Antibody Fv designs against a Cloacibacillus HicB family protein

The starting design is an antibody Fv that sits across helices, strands and loops of a Cloacibacillus HicB family protein, possibly a single domain of it. Structures and binding outcomes here all come from computation, not measurement.

Target: MTPVENFEYPMVVYEDVENGERVWRGNFPGLHGCWLEAASKEEVLRLAPSVLWEYASACFETGWTPPHAPPVRWLEESGAGEVCVVRAKKPL

Starting Fv: VH: EVQLVESGGGLVQPGGSLRLSCAASGFDFSDYFMHWVRQAPGKGLEWVGWIDPYNGITNYADSVKGRFTISADTSKNTAYLQMNSLRAEDTAVYYCARGKSNSGVQFVLMPGLDYWGQGTLVTVSS VL: DIQMTQSPSSLSASVGDRVTITCRASQDIYSLLAWYQQKPGKAPKLLIYSAKRLQSGVPSRFSGSGSGTDFTLTISSLQPEDFATYYCQQGLRAPGTFGQGTKVEIK

The predicted pose of the binder on its target:
Amino acid sequence: MTPVENFEYPMVVYEDVENGERVWRGNFPGLHGCWLEAASKEEVLRLAPSVLWEYASACFETGWTPPHAPPVRWLEESGAGEVCVVRAKKPL
Amino acid sequence: EVQLVESGGGLVQPGGSLRLSCAASGFDFSDYFMHWVRQAPGKGLEWVGWIDPYNGITNYADSVKGRFTISADTSKNTAYLQMNSLRAEDTAVYYCARGKSNSGVQFVLMPGLDYWGQGTLVTVSS
Amino acid sequence: DIQMTQSPSSLSASVGDRVTITCRASQDIYSLLAWYQQKPGKAPKLLIYSAKRLQSGVPSRFSGSGSGTDFTLTISSLQPEDFATYYCQQGLRAPGTFGQGTKVEIK
Repeated sequence: MTPVENFEYPMVVYEDVENGERVWRGNFPGLHGCWLEAASKEEVLRLAPSVLWEYASACFETGWTPPHAPPVRWLEESGAGEVCVVRAKKPL
Repeated sequence: EVQLVESGGGLVQPGGSLRLSCAASGFDFSDYFMHWVRQAPGKGLEWVGWIDPYNGITNYADSVKGRFTISADTSKNTAYLQMNSLRAEDTAVYYCARGKSNSGVQFVLMPGLDYWGQGTLVTVSS
Repeated sequence: DIQMTQSPSSLSASVGDRVTITCRASQDIYSLLAWYQQKPGKAPKLLIYSAKRLQSGVPSRFSGSGSGTDFTLTISSLQPEDFATYYCQQGLRAPGTFGQGTKVEIK
């Protein structure tokens, strides 16, 4: 059992526009390069555990310690989007 | 103008080592995942691995894990592929490629590799 | 690993024809699919990212469609410069696997 299975991190979920097209995005503040996009919010929420798993696995294999997440209340007050705490889950 | 230039390819015997370089310019090197992709002669594309130059995090294909090491030097805007314990099946053109990002933020998920170098040939032969 | 299967392996078509290439993933990859064009002796070039989005500088005759497991690259009116091999790639997770390629030959 790897330490990745206990890894949790807040994600900011928001709607955005790319090339005139609406998309949904999730960003893990403090985890450089860890974010995702999908056609719907539901898809972002469904993908997020696997994305976090991939990122966390790479961190632990490389020996890089992820920084502590900003407090959830702080993220909520930023107005950047809805905040969801995500637990890393190994993809099937 | 985004440019990626690979170098360091050549002929090596089985069990040998080579180090490939990918010199990057025209973008903020720390903001993009850098990938290595290889193509055996007459064959398709095979993903090798990636690095986030910002923090040094890497990921590898199982076929190269433990033998290949990806690294980056942000002061030189250069990614490296150290290849050890080379085998005949490692013979390929090796490309470096930049992962597409949103506003300079990289994706762990890969929507696409938007710029590629010209490739450098590695031949592993007795 | 997620397997990517392209169809057909090769095709021949005339200038002006509509060409369709398909790519099937062994599991749901949502819209995390890229298409590349590669000409002999050259590096691949990104055409389509996120299944449907046209990369900057790519002619509008190229389009992508699909989600989930089944994806299509379409060239609406084939041009002489479109002679190449085309690859799909899934971006859901490592290893970022490619399809085996589809060679397009101009009659």

Numbering runs sequentially along the heavy chain (HC) and light chain (LC), and residues without either label are the target's. HC CDR-H1 and CDR-H2 cover the His32–Gly33 loop and the helix from Tyr55 to Thr62, while CDR-H3 lies along the Trp35 strand. The LC reaches Glu18 and Glu37 on one side, and Arg46, Leu47 and Pro91 on the other. Each mutant is built on and compared with the current lead, initially the starting design.

1. HC p.Ile57Tyr replaces a CDR-H2 residue nestled against Tyr55, Ala58, Cys59 and Trp64. The swap is predicted to be deleterious. The mutant cannot be placed confidently, so it is only an inference that the ring is too bulky for this hydrophobic patch.

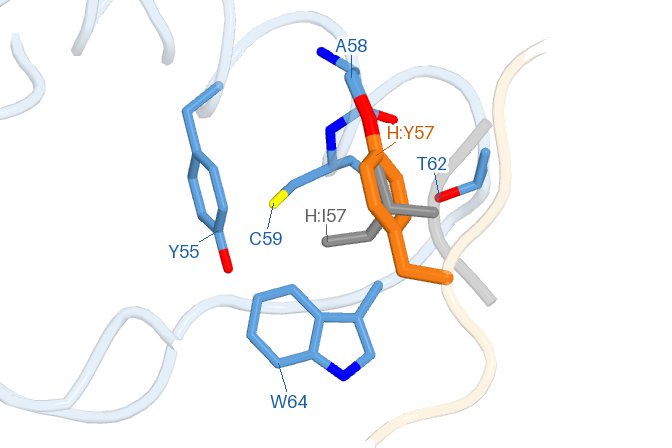
HC p.Ile57Tyr beside Tyr55, Ala58, Cys59 and Trp64, with the old side chain gray, the new one orange and target residues blue. Here and below, any dashes link polar atoms that lie close in one sampled model; the text goes by what most predictions agree on, which may be fewer bonds.

2. LC p.Tyr49Glu changes a framework residue that hydrogen-bonds to Glu18. The predicted effect is deleterious. No reliable binding geometry emerges, but a carboxylate would plausibly be repelled by this acidic part of the target.

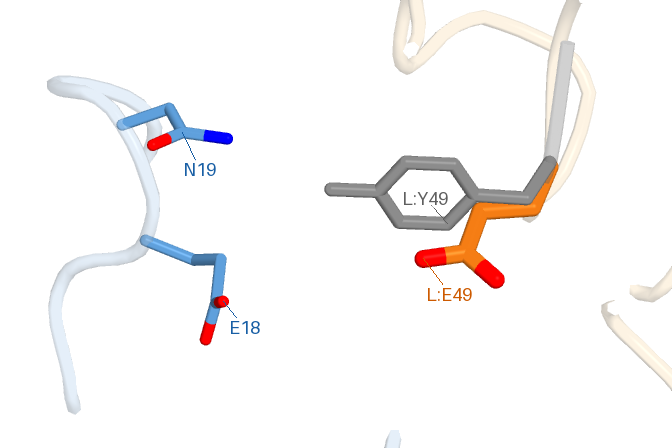
LC p.Tyr49Glu with Glu18 and Asn19.

3. HC p.Asp52Asn removes the charge from a CDR-H2 residue hydrogen-bonded to His32. This is predicted to be beneficial, and the mutant becomes the current lead. HC Asn52 bonds to the His32 backbone, HC Gln106 settles against Gly33, and HC Asn59 and the LC Ala94 backbone bond to Glu54. A neutral group is probably easier to bury against this loop.

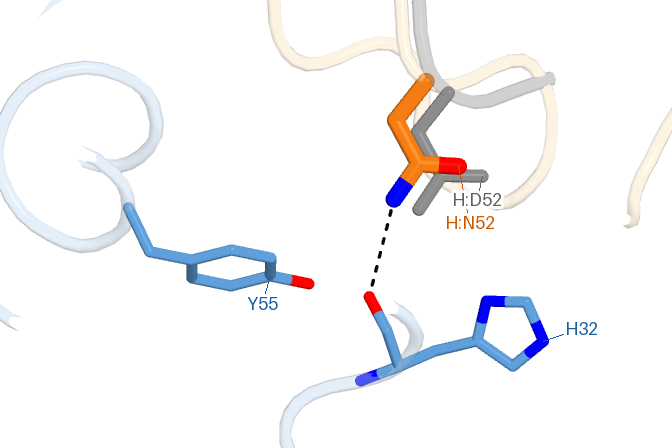
HC p.Asp52Asn with His32 and Tyr55.

4. HC p.Asn55Trp enlarges a CDR-H2 residue that hydrogen-bonds to Tyr55 and rests against Trp64. The prediction is strongly deleterious. Its placement is uncertain, though an indole may be too large to fit or to preserve the amide's bond.

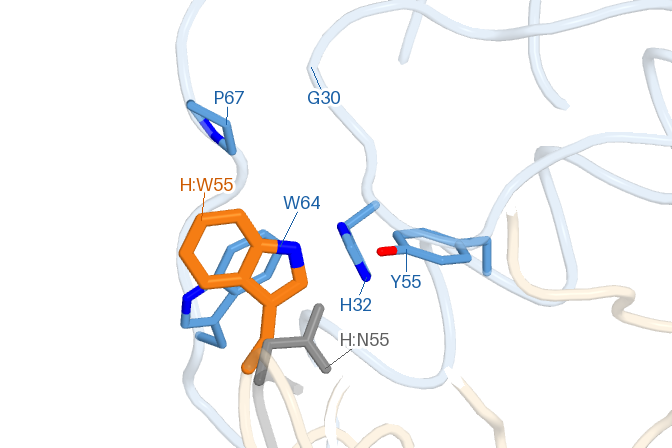
HC p.Asn55Trp with His32, Tyr55 and Trp64.

5. HC p.Phe33Tyr adds a hydroxyl to a CDR-H1 ring that only grazes Gly33. Predicted to be strongly beneficial, this mutant takes over as the current lead. The tyrosine packs against Gly33 and hydrogen-bonds to its backbone, while LC Tyr49 gains a bond to Asn19. Glycine leaves its backbone accessible, which likely suits the hydroxyl.

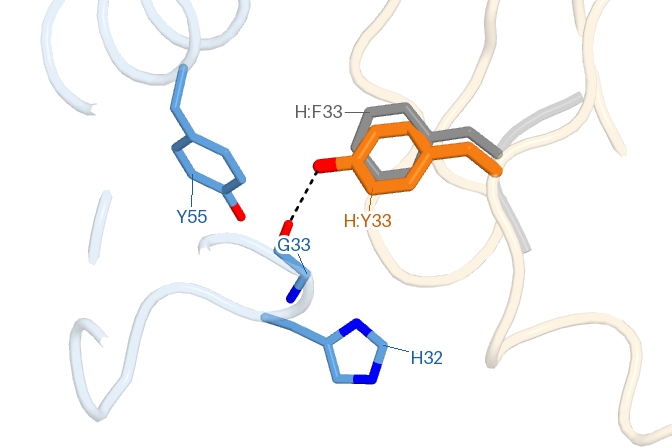
HC p.Phe33Tyr with His32, Gly33 and Tyr55.

6. HC p.Gln106His alters a CDR-H3 residue that skims the stretch from His32 to Trp35. The swap is predicted to be deleterious. Histidine makes similarly faint contact, but HC Val108 loses Val51 and LC Tyr49 loses Asn19, suggesting a small shift of the wider interface.

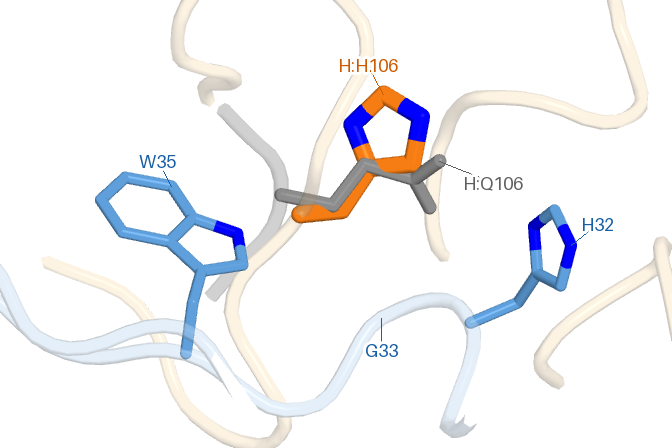
HC p.Gln106His with His32, Gly33 and Trp35.

7. LC p.Arg93Phe replaces a CDR-L3 residue that lies against Pro91 and hydrogen-bonds to the Leu92 backbone. A deleterious effect is predicted. The ring touches Ser50, Glu54 and Pro91, but that packing apparently cannot repay the lost bond and the loss of positive charge near Glu54.

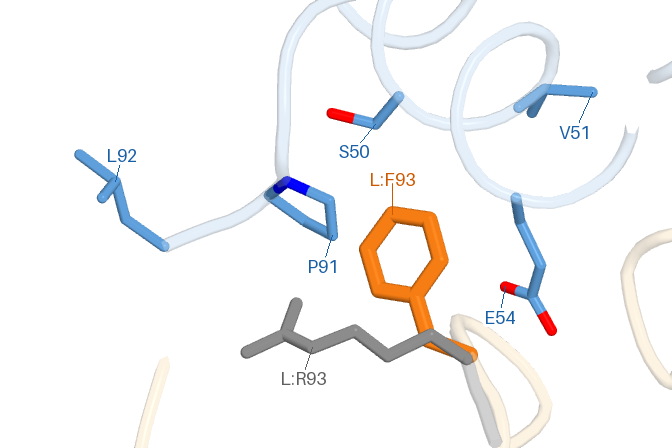
LC p.Arg93Phe with Ser50, Glu54, Pro91 and Leu92.

8. LC p.Tyr30Gly strips away a CDR-L1 ring that covers Glu43, Arg46 and Leu47. This is predicted to be deleterious. Glycine hardly reaches the target, and HC Phe107 loses Glu37. New polar contacts, including a salt bridge from LC Asp28 to Arg46, seem a poor substitute for the ring's packing.

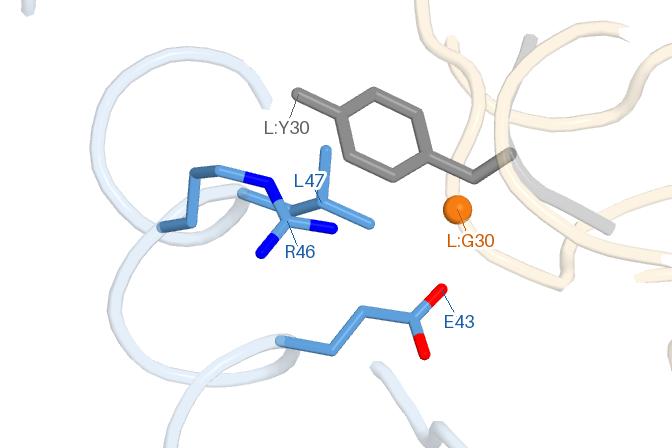
LC p.Tyr30Gly with Glu43, Arg46 and Leu47.

9. HC p.Asn102Ser, p.Ser103Asn and p.Gln106His come together in CDR-H3. HC Asn102 touches Glu18 and bonds to Glu37, HC Ser103 brushes Glu18 and Arg25, and HC Gln106 skims His32 to Trp35. The combination is predicted to be neutral, and the current lead stays. HC Ser102 bonds to Glu18 and Arg25, HC Asn103 remains peripheral, and the HC His106 backbone bonds to Trp35. One polar network may simply replace another.

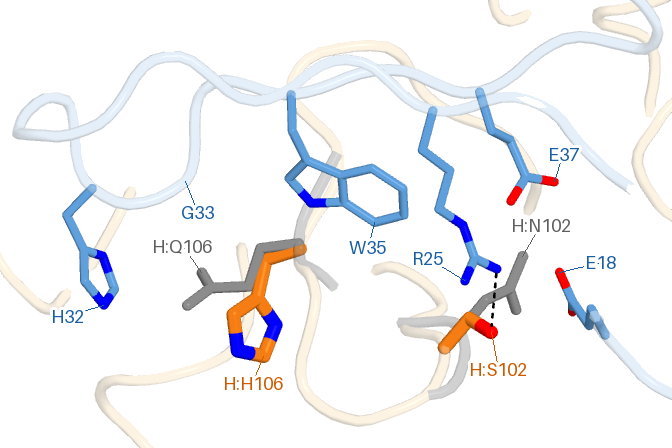
HC p.Asn102Ser and p.Gln106His with Glu18, Arg25, Trp35 and Glu37.

10. LC p.Arg53Lys exchanges a CDR-L2 residue leaning on Glu18. The prediction is neutral, so the swap is not kept. Lysine forms a salt bridge with Glu37, suggesting that either positive side chain suits this acidic patch.

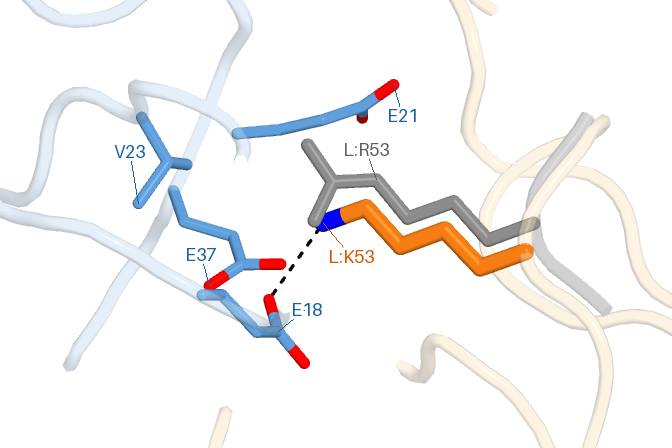
LC p.Arg53Lys with Glu18, Glu21, Val23 and Glu37.

11. HC p.Thr58Asn changes a CDR-H2 residue whose backbone hydrogen-bonds to Thr62. The mutant is predicted to be strongly deleterious. That bond disappears, leaving glancing contact with Ala58 and Thr62, and LC Tyr49 loses Asn19. Threonine's compact, branched shape may help position this segment.

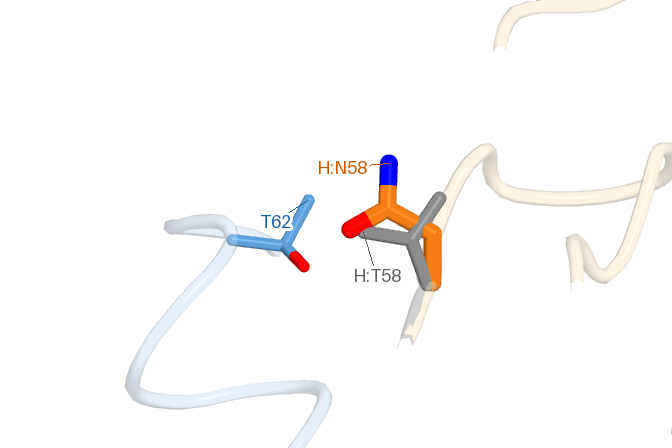
HC p.Thr58Asn with Thr62.

12. HC p.Thr58Met puts a long, flexible side chain at the same Thr62 contact. Its predicted effect is strongly deleterious. The backbone bond survives, although LC Tyr49 again loses Asn19. That backbone bond alone is therefore not enough, and threonine's shape or hydroxyl probably matters.

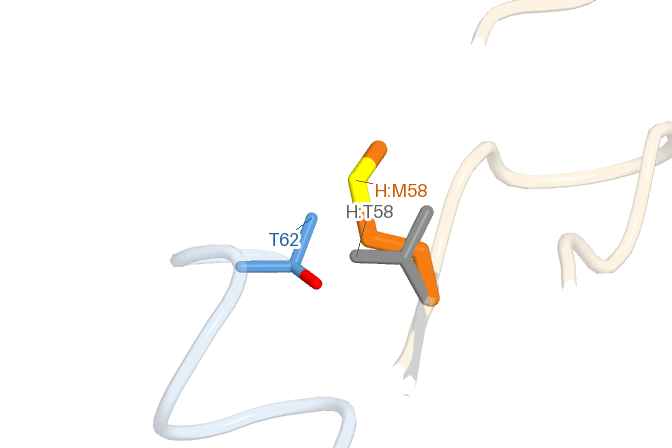
HC p.Thr58Met with Thr62.

13. HC p.Gln106Val places a branched side chain where glutamine lightly touches His32 to Trp35. The swap is predicted to be strongly deleterious. Valine packs against Gly33, its backbone bonds to Trp35, and LC Arg53 gains a salt bridge with Glu18. These added contacts do not explain the result.

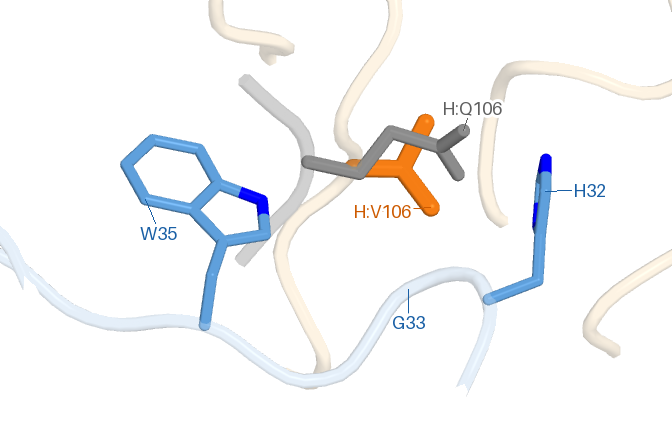
HC p.Gln106Val with His32, Gly33 and Trp35.

14. HC p.Ser103Asn and p.Gln106His join LC p.Tyr30Gly. The old HC residues graze Glu18, Arg25 and His32 to Trp35, while the LC ring covers Glu43, Arg46 and Leu47. Together the swaps are predicted to be deleterious. HC Asn103 has no stable contact, HC His106 rests on His32, and LC Gly30 makes little contact. The latter two swaps were each unfavorable alone, so either could contribute.

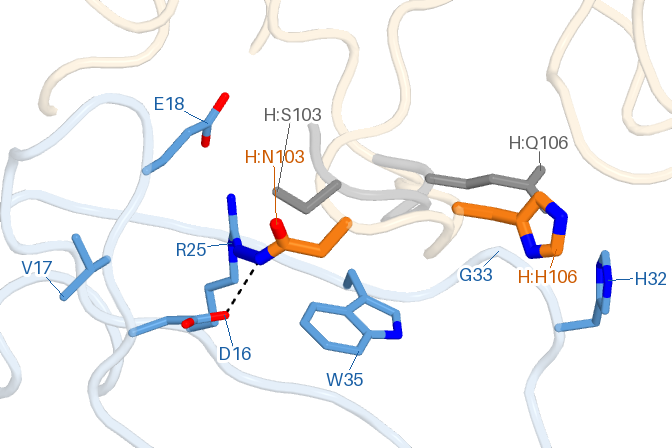
HC p.Gln106His and p.Ser103Asn with Glu18, Arg25, His32 and Trp35.

15. HC p.Asn52Phe and p.Gln106His accompany LC p.Ile29Val. HC Asn52 bonds to the His32 backbone, HC Gln106 skims His32 to Trp35, and LC Ile29 in CDR-L1 has no lasting target contact. The set is predicted to be beneficial, and all three swaps enter the current lead. HC Phe52 packs against His32 and Gly33, and HC Asp31 gains a bond to His32. HC His106 stays marginal and LC Val29 stays clear of the target. Aromatic packing is a plausible explanation, but the contributions cannot be separated.

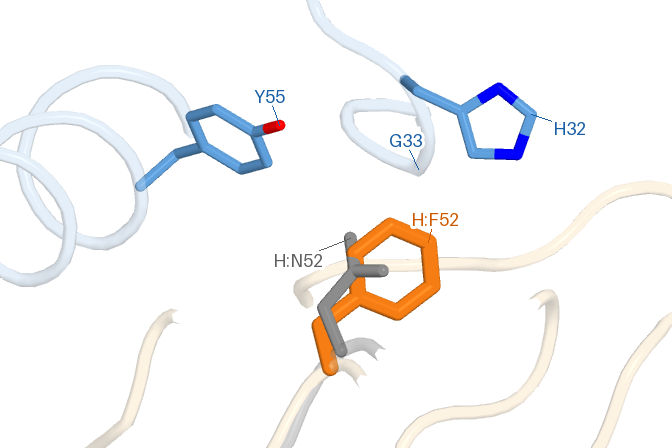
HC p.Asn52Phe with His32, Gly33 and Tyr55.

16. HC p.Tyr54Ile and p.Thr58Val are combined with LC p.Tyr30Gln. HC Tyr54 in CDR-H2 rests on His32, HC Thr58 bonds to Thr62 through backbone and side chain, and LC Tyr30 covers Arg46 and Leu47. The predicted outcome is deleterious. HC Ile54 and LC Gln30 retain their packing partners, and the glutamine adds a bond to Arg46. HC Val58 keeps the backbone bond but lacks the hydroxyl. Elsewhere, HC Asp31 loses His32, HC Val108 loses Cys34 and LC Tyr49 loses Asn19. These losses may outweigh the gains, though no single swap can be blamed.

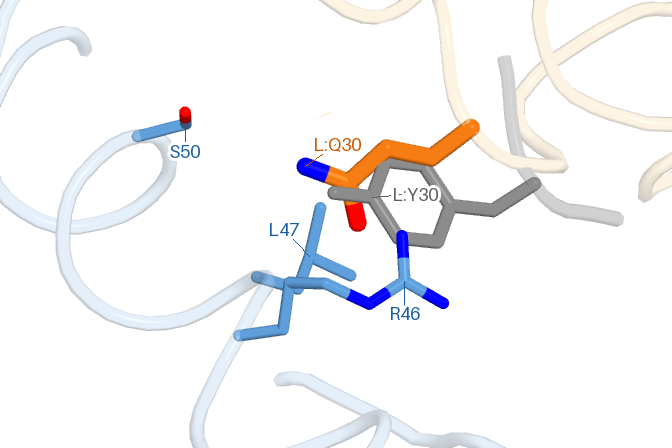
LC p.Tyr30Gln with Arg46, Leu47 and Ser50.

The best design overall is mutant 15, carrying HC p.Phe33Tyr, p.Asp52Phe and p.Gln106His, plus LC p.Ile29Val. It is predicted to bind far better than the starting design, with a confidently modelled interface.

Final Fv: VH: EVQLVESGGGLVQPGGSLRLSCAASGFDFSDYYMHWVRQAPGKGLEWVGWIFPYNGITNYADSVKGRFTISADTSKNTAYLQMNSLRAEDTAVYYCARGKSNSGVHFVLMPGLDYWGQGTLVTVSS VL: DIQMTQSPSSLSASVGDRVTITCRASQDVYSLLAWYQQKPGKAPKLLIYSAKRLQSGVPSRFSGSGSGTDFTLTISSLQPEDFATYYCQQGLRAPGTFGQGTKVEIK

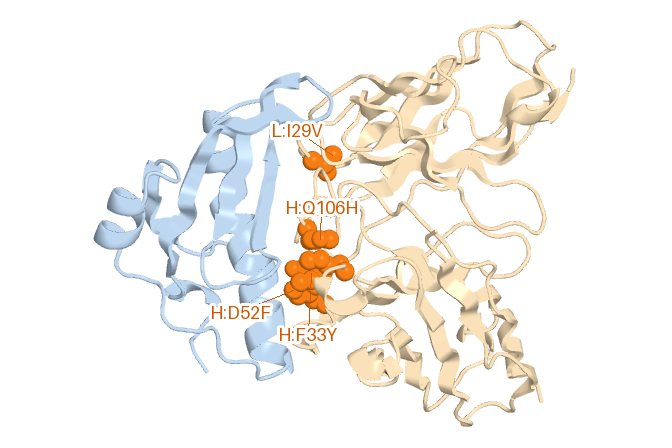
The final complex, with the target pale blue, the binder pale orange and side chains that differ from the start as orange spheres.

At the His32–Gly33 loop, the predictions favor tyrosine at HC 33 to bond with the backbone, and an uncharged residue at HC 52: asparagine, or phenylalanine in the combination tried. Along the helix ending near Trp64, they favor HC Asn55, Ile57 and Thr58, and disfavor large aromatics at HC 55 and 57 and asparagine or methionine at HC 58. Hydrophobic HC Val105, Phe107, Val108 and Leu109, never varied here, cover the Trp35 strand and Val51.

On the LC, the predictions favor tyrosine at 30 over Arg46 and Leu47, tyrosine rather than glutamate at 49, arginine or lysine at 53 near Glu18 and Glu37, and arginine at 93 beside Pro91. HC 106 is sensitive despite its light contact: valine is best avoided, and histidine is part of a predicted gain only alongside HC Phe52 and LC Val29.